The target is molybdenum cofactor biosynthesis protein MoaE from Acinetobacter baretiae: MTLNDFSRIHDTELAQSIFDDISMFPECGGIGIFIGTVRNHHLGREVDGLKYTAYTPIAEKMIRQIETEICQKYAVPYVRVIHRIGRLAIGNKAIIAIAYAAHRVEAFQACEEAVERVKHEVPIWKEEFYSDGTHQYVQGCCIRKDQHTQHEHF

The starting design is a 63-residue minibinder: MIEIFVRSSLPPESPILQGIINDLVEKLRKFYGEDTEIEVSVEYDPELEGDPNIVQFQIEVLN

Computed backbone of the complex, before any changes:
């Protein structure tokens, strides 16, 4: 897997290989990492699991665009976000992000903003499954439908 | 020297999170040397807006 050629959307357990080379930017004094997992409750209801669905080519493109924009905004050399799709159980990793920066503050800010932008801008559908056997689509990210442009924004 | 911040919705005692922290410590020792002193601290960050259950580990190479 090269720096620019690995998948951002995975239908299997998210691998820790995203952390394999912590010396990738030896002049950077800060690395920020976020690990988001499936929790056992949401909005007062007991959750048994989640299902994430995405149109992978569009989600991949949007995540790469977000990474690039955040690198430019914070003047940092490297931001990566990976997201799992399919059915996830409680405690499974849903999203992992990493950012390298010259200083710890920028690494933290870039990493946190990357996660927030992916969660809110990338069209990944989230379905919660509850302990009573019901399920519901929930607002975990915004899926935008643009009637003027079929897929050019994705 | 590298300083690593790991934030997660996992509890600090989670085997998954502990495994990740231990793996990062091992990577730092491979890079800086096996005798490198590394400090790991943990806190719940009350300044994390909207989610008081986010834990933060700080991994710092001591020199």
């Amino acid at each position: 897997m090269t720096l620019n050629d690995f998948s951002r959307i995975h239908d299997t357990e998210l691998a820790q290989s995203i952390f394999d080379d912590i010396s990738m930017f030896p002049e950077c004094g800060g690395i920020g990492i976020f690990i988001g997992t499936v929790r056992n409750h949401h909005l007062g209801r007991e959750v048994d699991g989640l299902k994430y669905t995405a149109y992978t080519p569009i989600a991949e493109k949007m995540i790469r665009q977000i990474e690039t924009e955040i690198c430019q905004k914070y003047a940092v050399p490297y931001v990566r976000v990976i997201h799992r799709i399919g059915r996830l159980a409680i405690g499974n990793k849903a999203i992992i992000a990493i950012a390298y920066a010259a200083h710890r503050v920028e690494a933290f800010q870039a990493c946190e903003e990357a996660v927030e932008r992916v969660k809110h801008e990338v069209p990944i559908w989230k379905e919660e499954f509850y302990s009573d056997g019901t399920h519901q689509y929930v607002q975990g990210c915004c899926i935008r439908k643009d009637q003027h442009t079929q897929h050019e924004h994705f | 020297m590298i300083e690593i911040f790991v934030r997660s919705s996992l509890p600090p005692e989670s085997p998954i999170l502990q495994g990740i922290i231990n793996d990062l410590v091992e990577k730092l020792r491979k890079f800086y040397g096996e005798d490198t002193e590394i400090e790991v601290s943990v806190e719940y960050d009350p300044e994390l807006e909207g989610d008081p259950n986010i834990v933060q580990f700080q991994i710092e190479v001591l020199n």

The site centres on a target strand running from G29 to T37, against which the binder's first strand pairs through backbone hydrogen bonds. On one side, the binder's helix covers target Q16, F19, D20, I22 and S23. On the other lies a target helix bearing R104, F108 and E112. All structures and outcomes here are computed, with each predicted complex judged at its interface, and none is measured. Substitutions always refer to the binder and are made on the running best, initially the starting design.

In trial 1, variant S8L/S9L/I20W/F31L behaves as a compromised binder in the prediction. It has no reliable pose, so only the old contacts can guide us. Binder S8 and S9 hydrogen-bond to target I35 and T37, and leucine has no hydroxyl to offer. Tryptophan may also crowd the space that binder I20 fills against target Q16, F19 and I35.

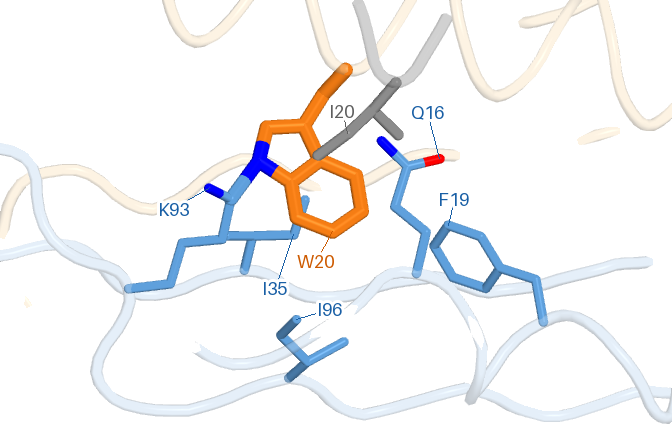
I20W near target Q16, F19 and I35, with the old side chain gray, the new one orange and target residues blue, as in all close-ups. The close-ups each come from a single predicted structure, whose polar contacts are dashed; the description keeps to bonds found in a majority of the models.

Trial 2, I2V/F5M/K27R/L28A, is worth a look because it hardly moves predicted binding. The pose shifts: binder V2 and A28 lose their packing, and M5 only grazes target R104. Binder R27 keeps the salt bridge to target D20 and adds hydrogen bonds to Q16, which may offset those losses. The running best stays.

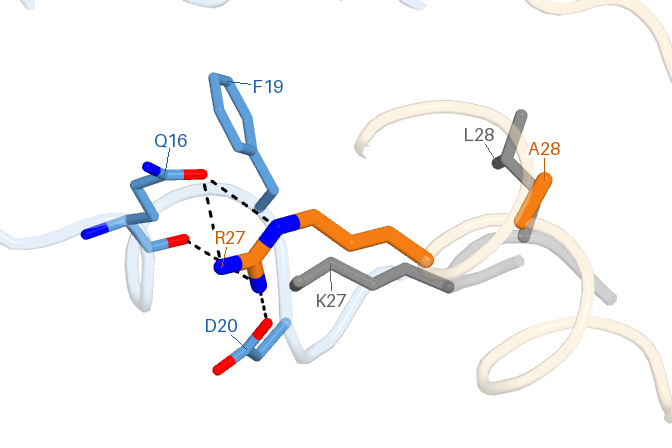
K27R/L28A near target Q16, F19 and D20, with the old binder laid onto the new pose.

Where I2M/E3Q/I4Y/F5Q is made, in trial 3, predicted affinity falls steeply. No pose is dependable. The original residues pair with target G29, I31 and I33, while binder E3 and F5 engage target R104. Removing both the charge and the ring beside that arginine is a plausible cost, though the substitutions cannot be separated.

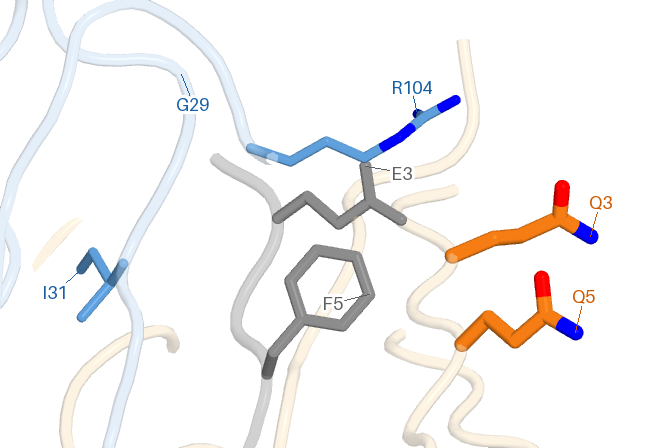
F5Q/E3Q near target G29, I31 and R104, with the variant laid onto the earlier pose.

In trial 4, variant V6I/L24K/K27R/L28E is modelled as a severely compromised binder. Its placement is uncertain. Binder L24 and L28 normally cover target F19, I33 and I22, and charges would be poorly accommodated on that greasy surface. K27R is a less likely culprit, having been tolerated in trial 2.

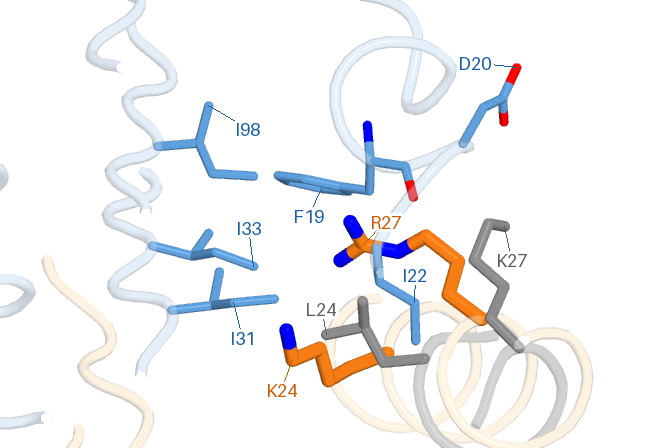
K27R/L24K near target F19, D20, I22 and I33, with the variant laid onto the earlier pose.

Trial 5, D51N/Q56M, merits attention because it leaves predicted binding about the same. Binder N51 gives up the salt bridge to target R39, while M56 settles against target F108 and binder R7 gains packing on target F34 and E112. Either the bridge matters little or the packing repays it. Neither substitution is kept.

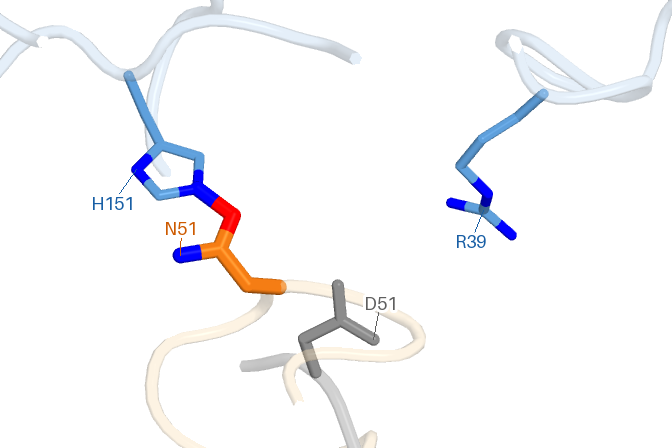
D51N near target R39 and H151.

Where I4F is made alone, in trial 6, predicted affinity drops sharply. Binder I4 rests on target I31, and with phenylalanine there the complex cannot be placed with confidence. Both residues are hydrophobic, so shape is the likely issue: a branched side chain suits strands, and a ring may not fit here. Trial 3 also put a ring at this position.

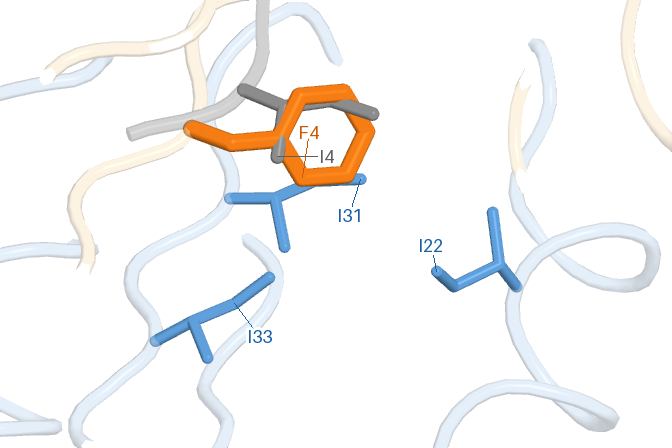
I4F near target I22, I31 and I33.

In trial 7, variant E3W/R7Y/I20H/F31N comes out as a weaker predicted binder. It adopts a different pose, without the backbone pairing at binder positions 3 and 7 or the salt bridges to target R104 and E112. Binder Y7 still touches target F108, H20 now lies against target I35, T37 and K93, and N31 meets target I22. Such a rearrangement says little about any single substitution.

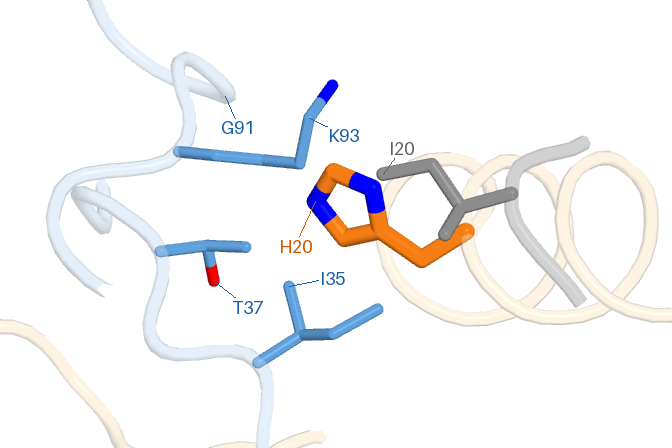
I20H near target I35, T37 and K93, with the old binder laid onto the new pose.

Trial 8, I2N/F5Y/D23E/L48F, is instructive because it impairs predicted binding. Binder Y5 keeps the strand pairing and reaches target F108, but N2 no longer packs on target I31. Binder E23 hydrogen-bonds to target Q16 at the price of approaching the like charge of D20, and F48 only brushes target E112. Salt bridges to target E112 and R39 also disappear, so the losses apparently outweigh the gains.

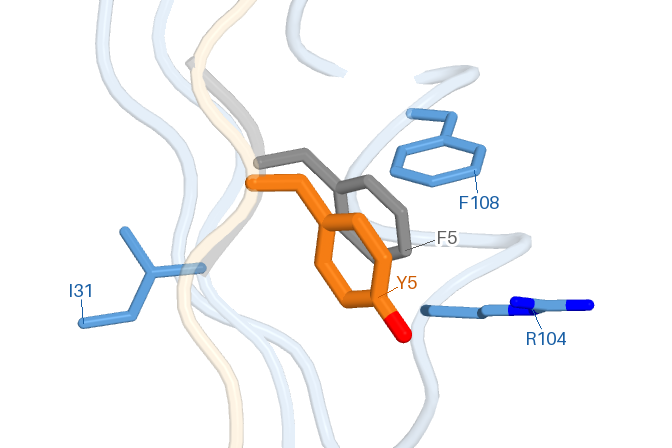
F5Y near target I31, R104 and F108.

Where E3Y/K27H is made, in trial 9, predicted affinity slips. The pose is too uncertain to read. Binder E3 and K27 form salt bridges with target R104 and D20, and neither tyrosine nor a mostly neutral histidine is likely to replace that charge pairing.

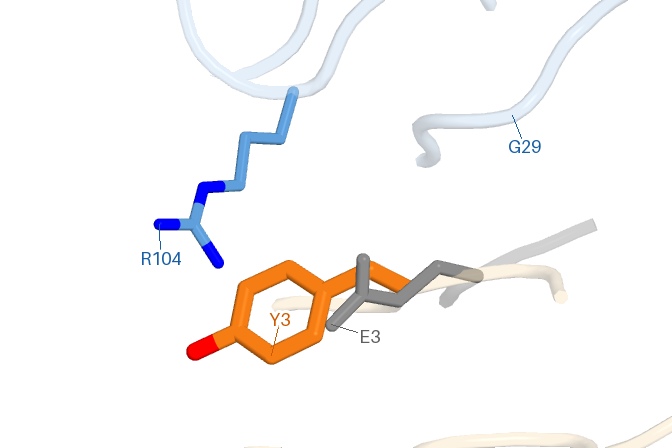
E3Y near target G29 and R104.

In trial 10, variant S9H behaves as a compromised binder in the model. Binder S9 hydrogen-bonds to target I35 and T37 at the end of the paired strand, whereas the histidine variant yields no trustworthy pose. Histidine can form hydrogen bonds too, so its bulk or geometry is the more probable problem.

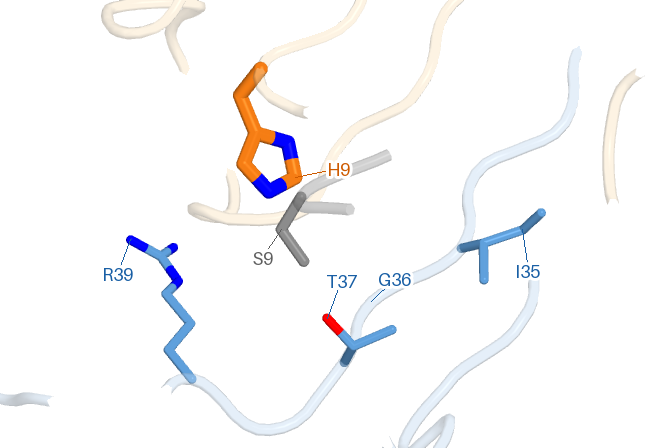
S9H near target I35, G36, T37 and R39, with the variant laid onto the earlier pose.

Trial 11, S9N/E49F, is worth a look because it greatly improves predicted binding. Binder N9 loses the backbone pairing with target I35, but keeps the hydrogen bonds to T37 and packs on G36 and T37. Binder E49 had no lasting contact, whereas F49 lies against target F34 and E112. The ring plausibly buries new surface while removing an acid near a target acid. The pair shares the credit and becomes the running best.

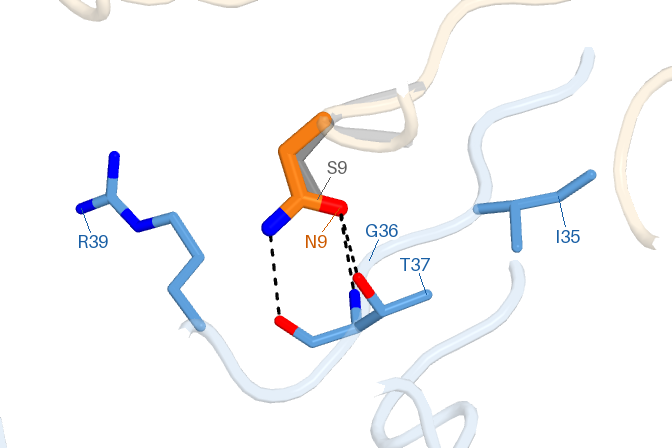
S9N near target I35, G36, T37 and R39.

Where I2L is made, in trial 12, predicted affinity is preserved. Binder L2 extends the contact from target I31 to G29 and G30. Touching more residues need not mean binding better, and the running best keeps its isoleucine.

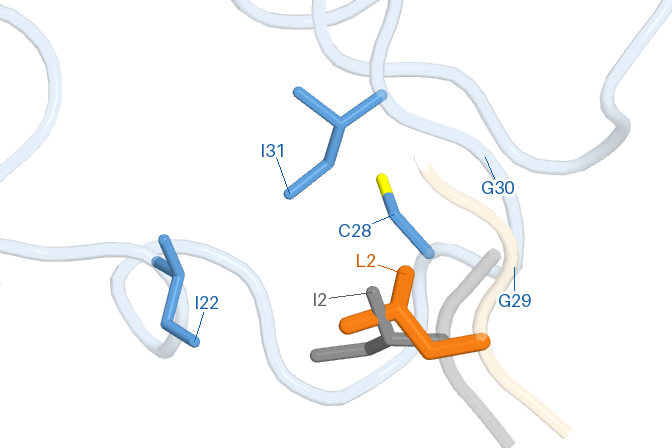
I2L near target G29, G30 and I31.

In trial 13, variant I2T/F5D/R7M/L24G is computed to be a poorer binder. Much looks favorable: binder T2 still touches target I31, D5 forms a salt bridge with target R104, and M7 spreads over target G32, I33, F34 and F108. However, position 5 loses target F108, and binder G24 leaves target I33. Glycine also tends to destabilize helices, so these costs may dominate.

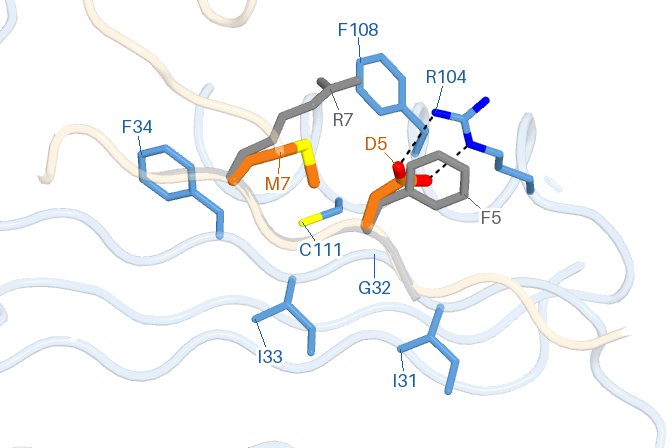
R7M/F5D near target I33, F34, R104 and F108.

Trial 14, F49W, deserves a look because it barely changes predicted binding. Binder W49 stays on target E112 but loses F34. The larger ring appears tolerable without adding anything, and F49 remains.

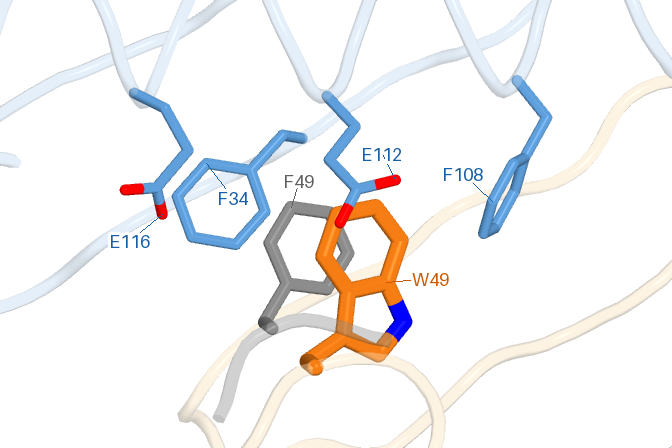
F49W near target F34, F108 and E112.

Where S8M/L24M is made, in trial 15, predicted affinity plunges. Binder M8 still packs on target I35 but no longer hydrogen-bonds to its backbone. Binder M24 trades target I33 for F19, while binder I20 loses target Q16 and F19. The longer side chains may push the helix off its seat, though neither is tested alone.

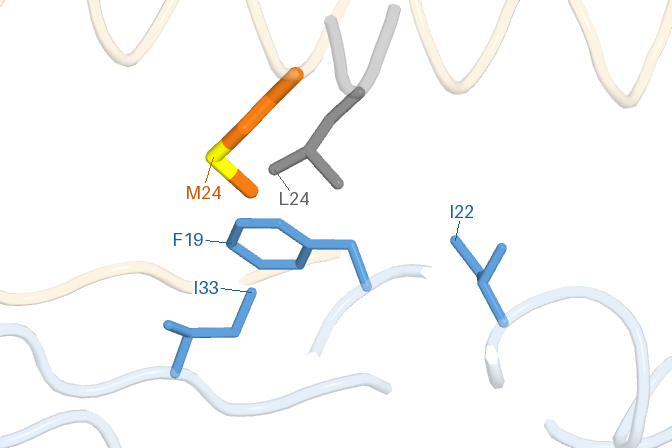
L24M near target F19, I22 and I33.

In trial 16, variant R7Y behaves as an improved binder in the prediction. Binder Y7 keeps the backbone bonds to target I33 and I35, and packs on F34 as well as F108. Binder F49 also gains target F108, C111 and a hydrogen bond to E112 involving the backbone, suggesting that the rings form an aromatic cluster. Arginine has little to lose, since its salt bridge to target E112 is already absent from the running best. R7Y is carried forward, and its showing here suggests that the setback in trial 7 depended on the other residues present.

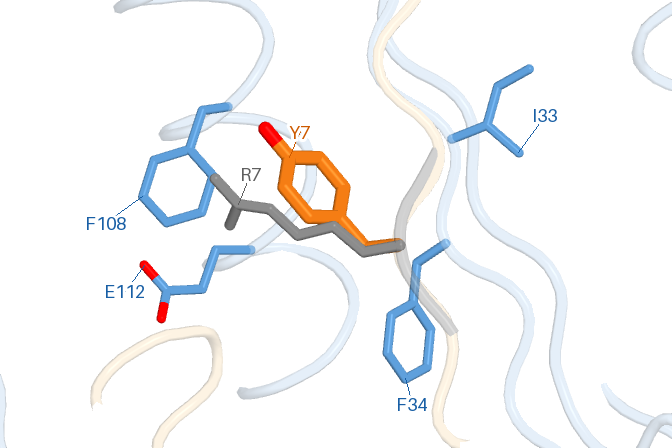
R7Y near target I33, F34, F108 and E112.

Trial 17, I2L/F31K/Y44K/E47K, is of interest because it improves predicted binding. Binder L2 spreads over target I22, G29, G30 and I31, and binder K31 replaces packing on target S23 with a hydrogen bond. Binder K44 and K47 make no persistent contact, though removing E47 may ease repulsion from target E112, on which binder L48 now packs. Binder I4 and F49 lose target I22 and F108, respectively. I2L alone was neutral earlier, so the gain cannot simply be assigned to it. All four enter the running best.

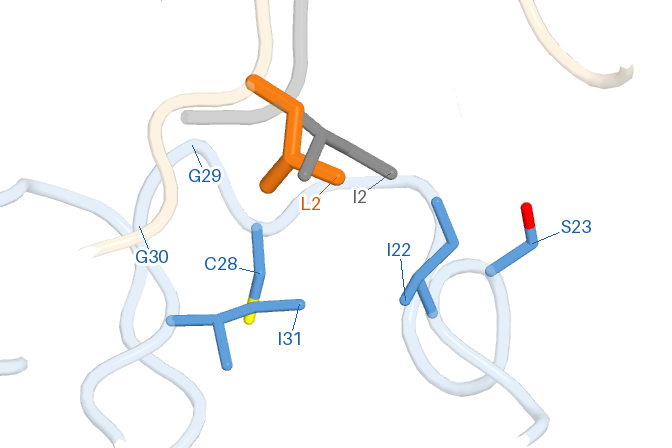
I2L near target I22, G29, G30 and I31.

Where Y7S/N9D/F49D/I54V is made, in trial 18, predicted affinity falls heavily. Binder S7 keeps its backbone bonds and D9 reproduces the contacts of N9. What vanishes is the packing of binder positions 7, 49 and 54 around target F34, and of L48 on target E112. Strand pairing seems insufficient once this hydrophobic cover is stripped away.

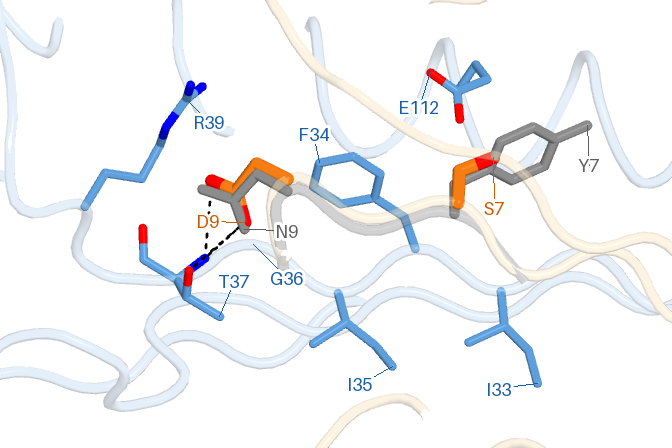
N9D/Y7S near target F34, I35, T37 and R39.

In trial 19, variant L2I/E3R/Y7K/N9S is predicted to be a badly compromised binder. The pose changes, and none of the substituted positions holds a stable contact. I2 and S9 are starting residues, so suspicion falls on binder R3, which would face the like charge of target R104, and K7, which removes a ring from the cluster.

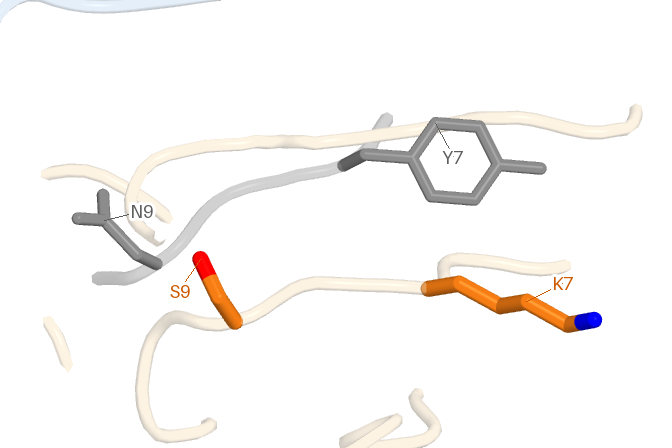
N9S/Y7K, with the old binder laid onto the new pose and no target residue close enough to draw.

The overall best is the design from trial 17, which carries I2L/R7Y/S9N/F31K/Y44K/E47K/E49F. It is predicted to bind far better than the start, with a confidently modelled interface: MLEIFVYSNLPPESPILQGIINDLVEKLRKKYGEDTEIEVSVEKDPKLFGDPNIVQFQIEVLN

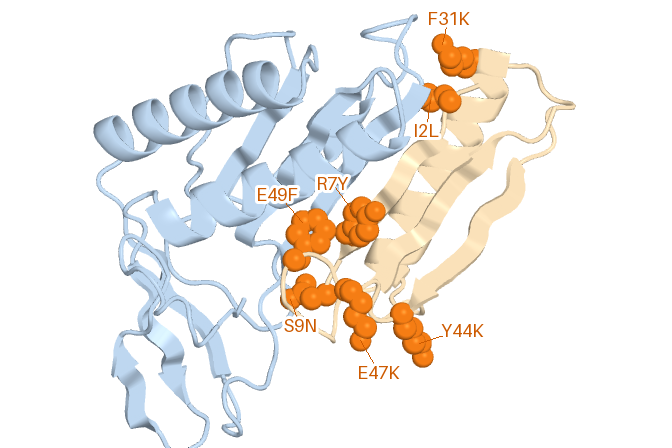
The whole final complex, with the target pale blue, the binder pale orange and side chains that differ from the start as orange spheres.

For this target, the predictions favor a binder strand that pairs with target G29 to I35 through positions 3, 5 and 7. Along it, they favor leucine or isoleucine at 2, glutamate at 3 facing target R104, isoleucine at 4, phenylalanine at 5 and valine at 6. Serine at 8 and a small polar residue such as asparagine at 9 supply hydrogen bonds to target I35 and T37.

Beside the strand, they favor aromatic rings at binder positions 7 and 49, supported by L48 and I54, over the target patch of F34, F108, C111, E112 and V115. On the binder's helix, aliphatic residues at 20, 24 and 28 cover target F19, I22, I33 and I35, a positive charge at 27 meets target D20, and lysine at 31 reaches target S23.

The predictions disfavor rings at binder positions 4 and 9 most directly. With less certainty, because these changes come in groups, they also argue against losing the acid at 3, adding bulk at 8, putting charges at 24 and 28, and replacing the rings at 7 and 49 with small or charged side chains.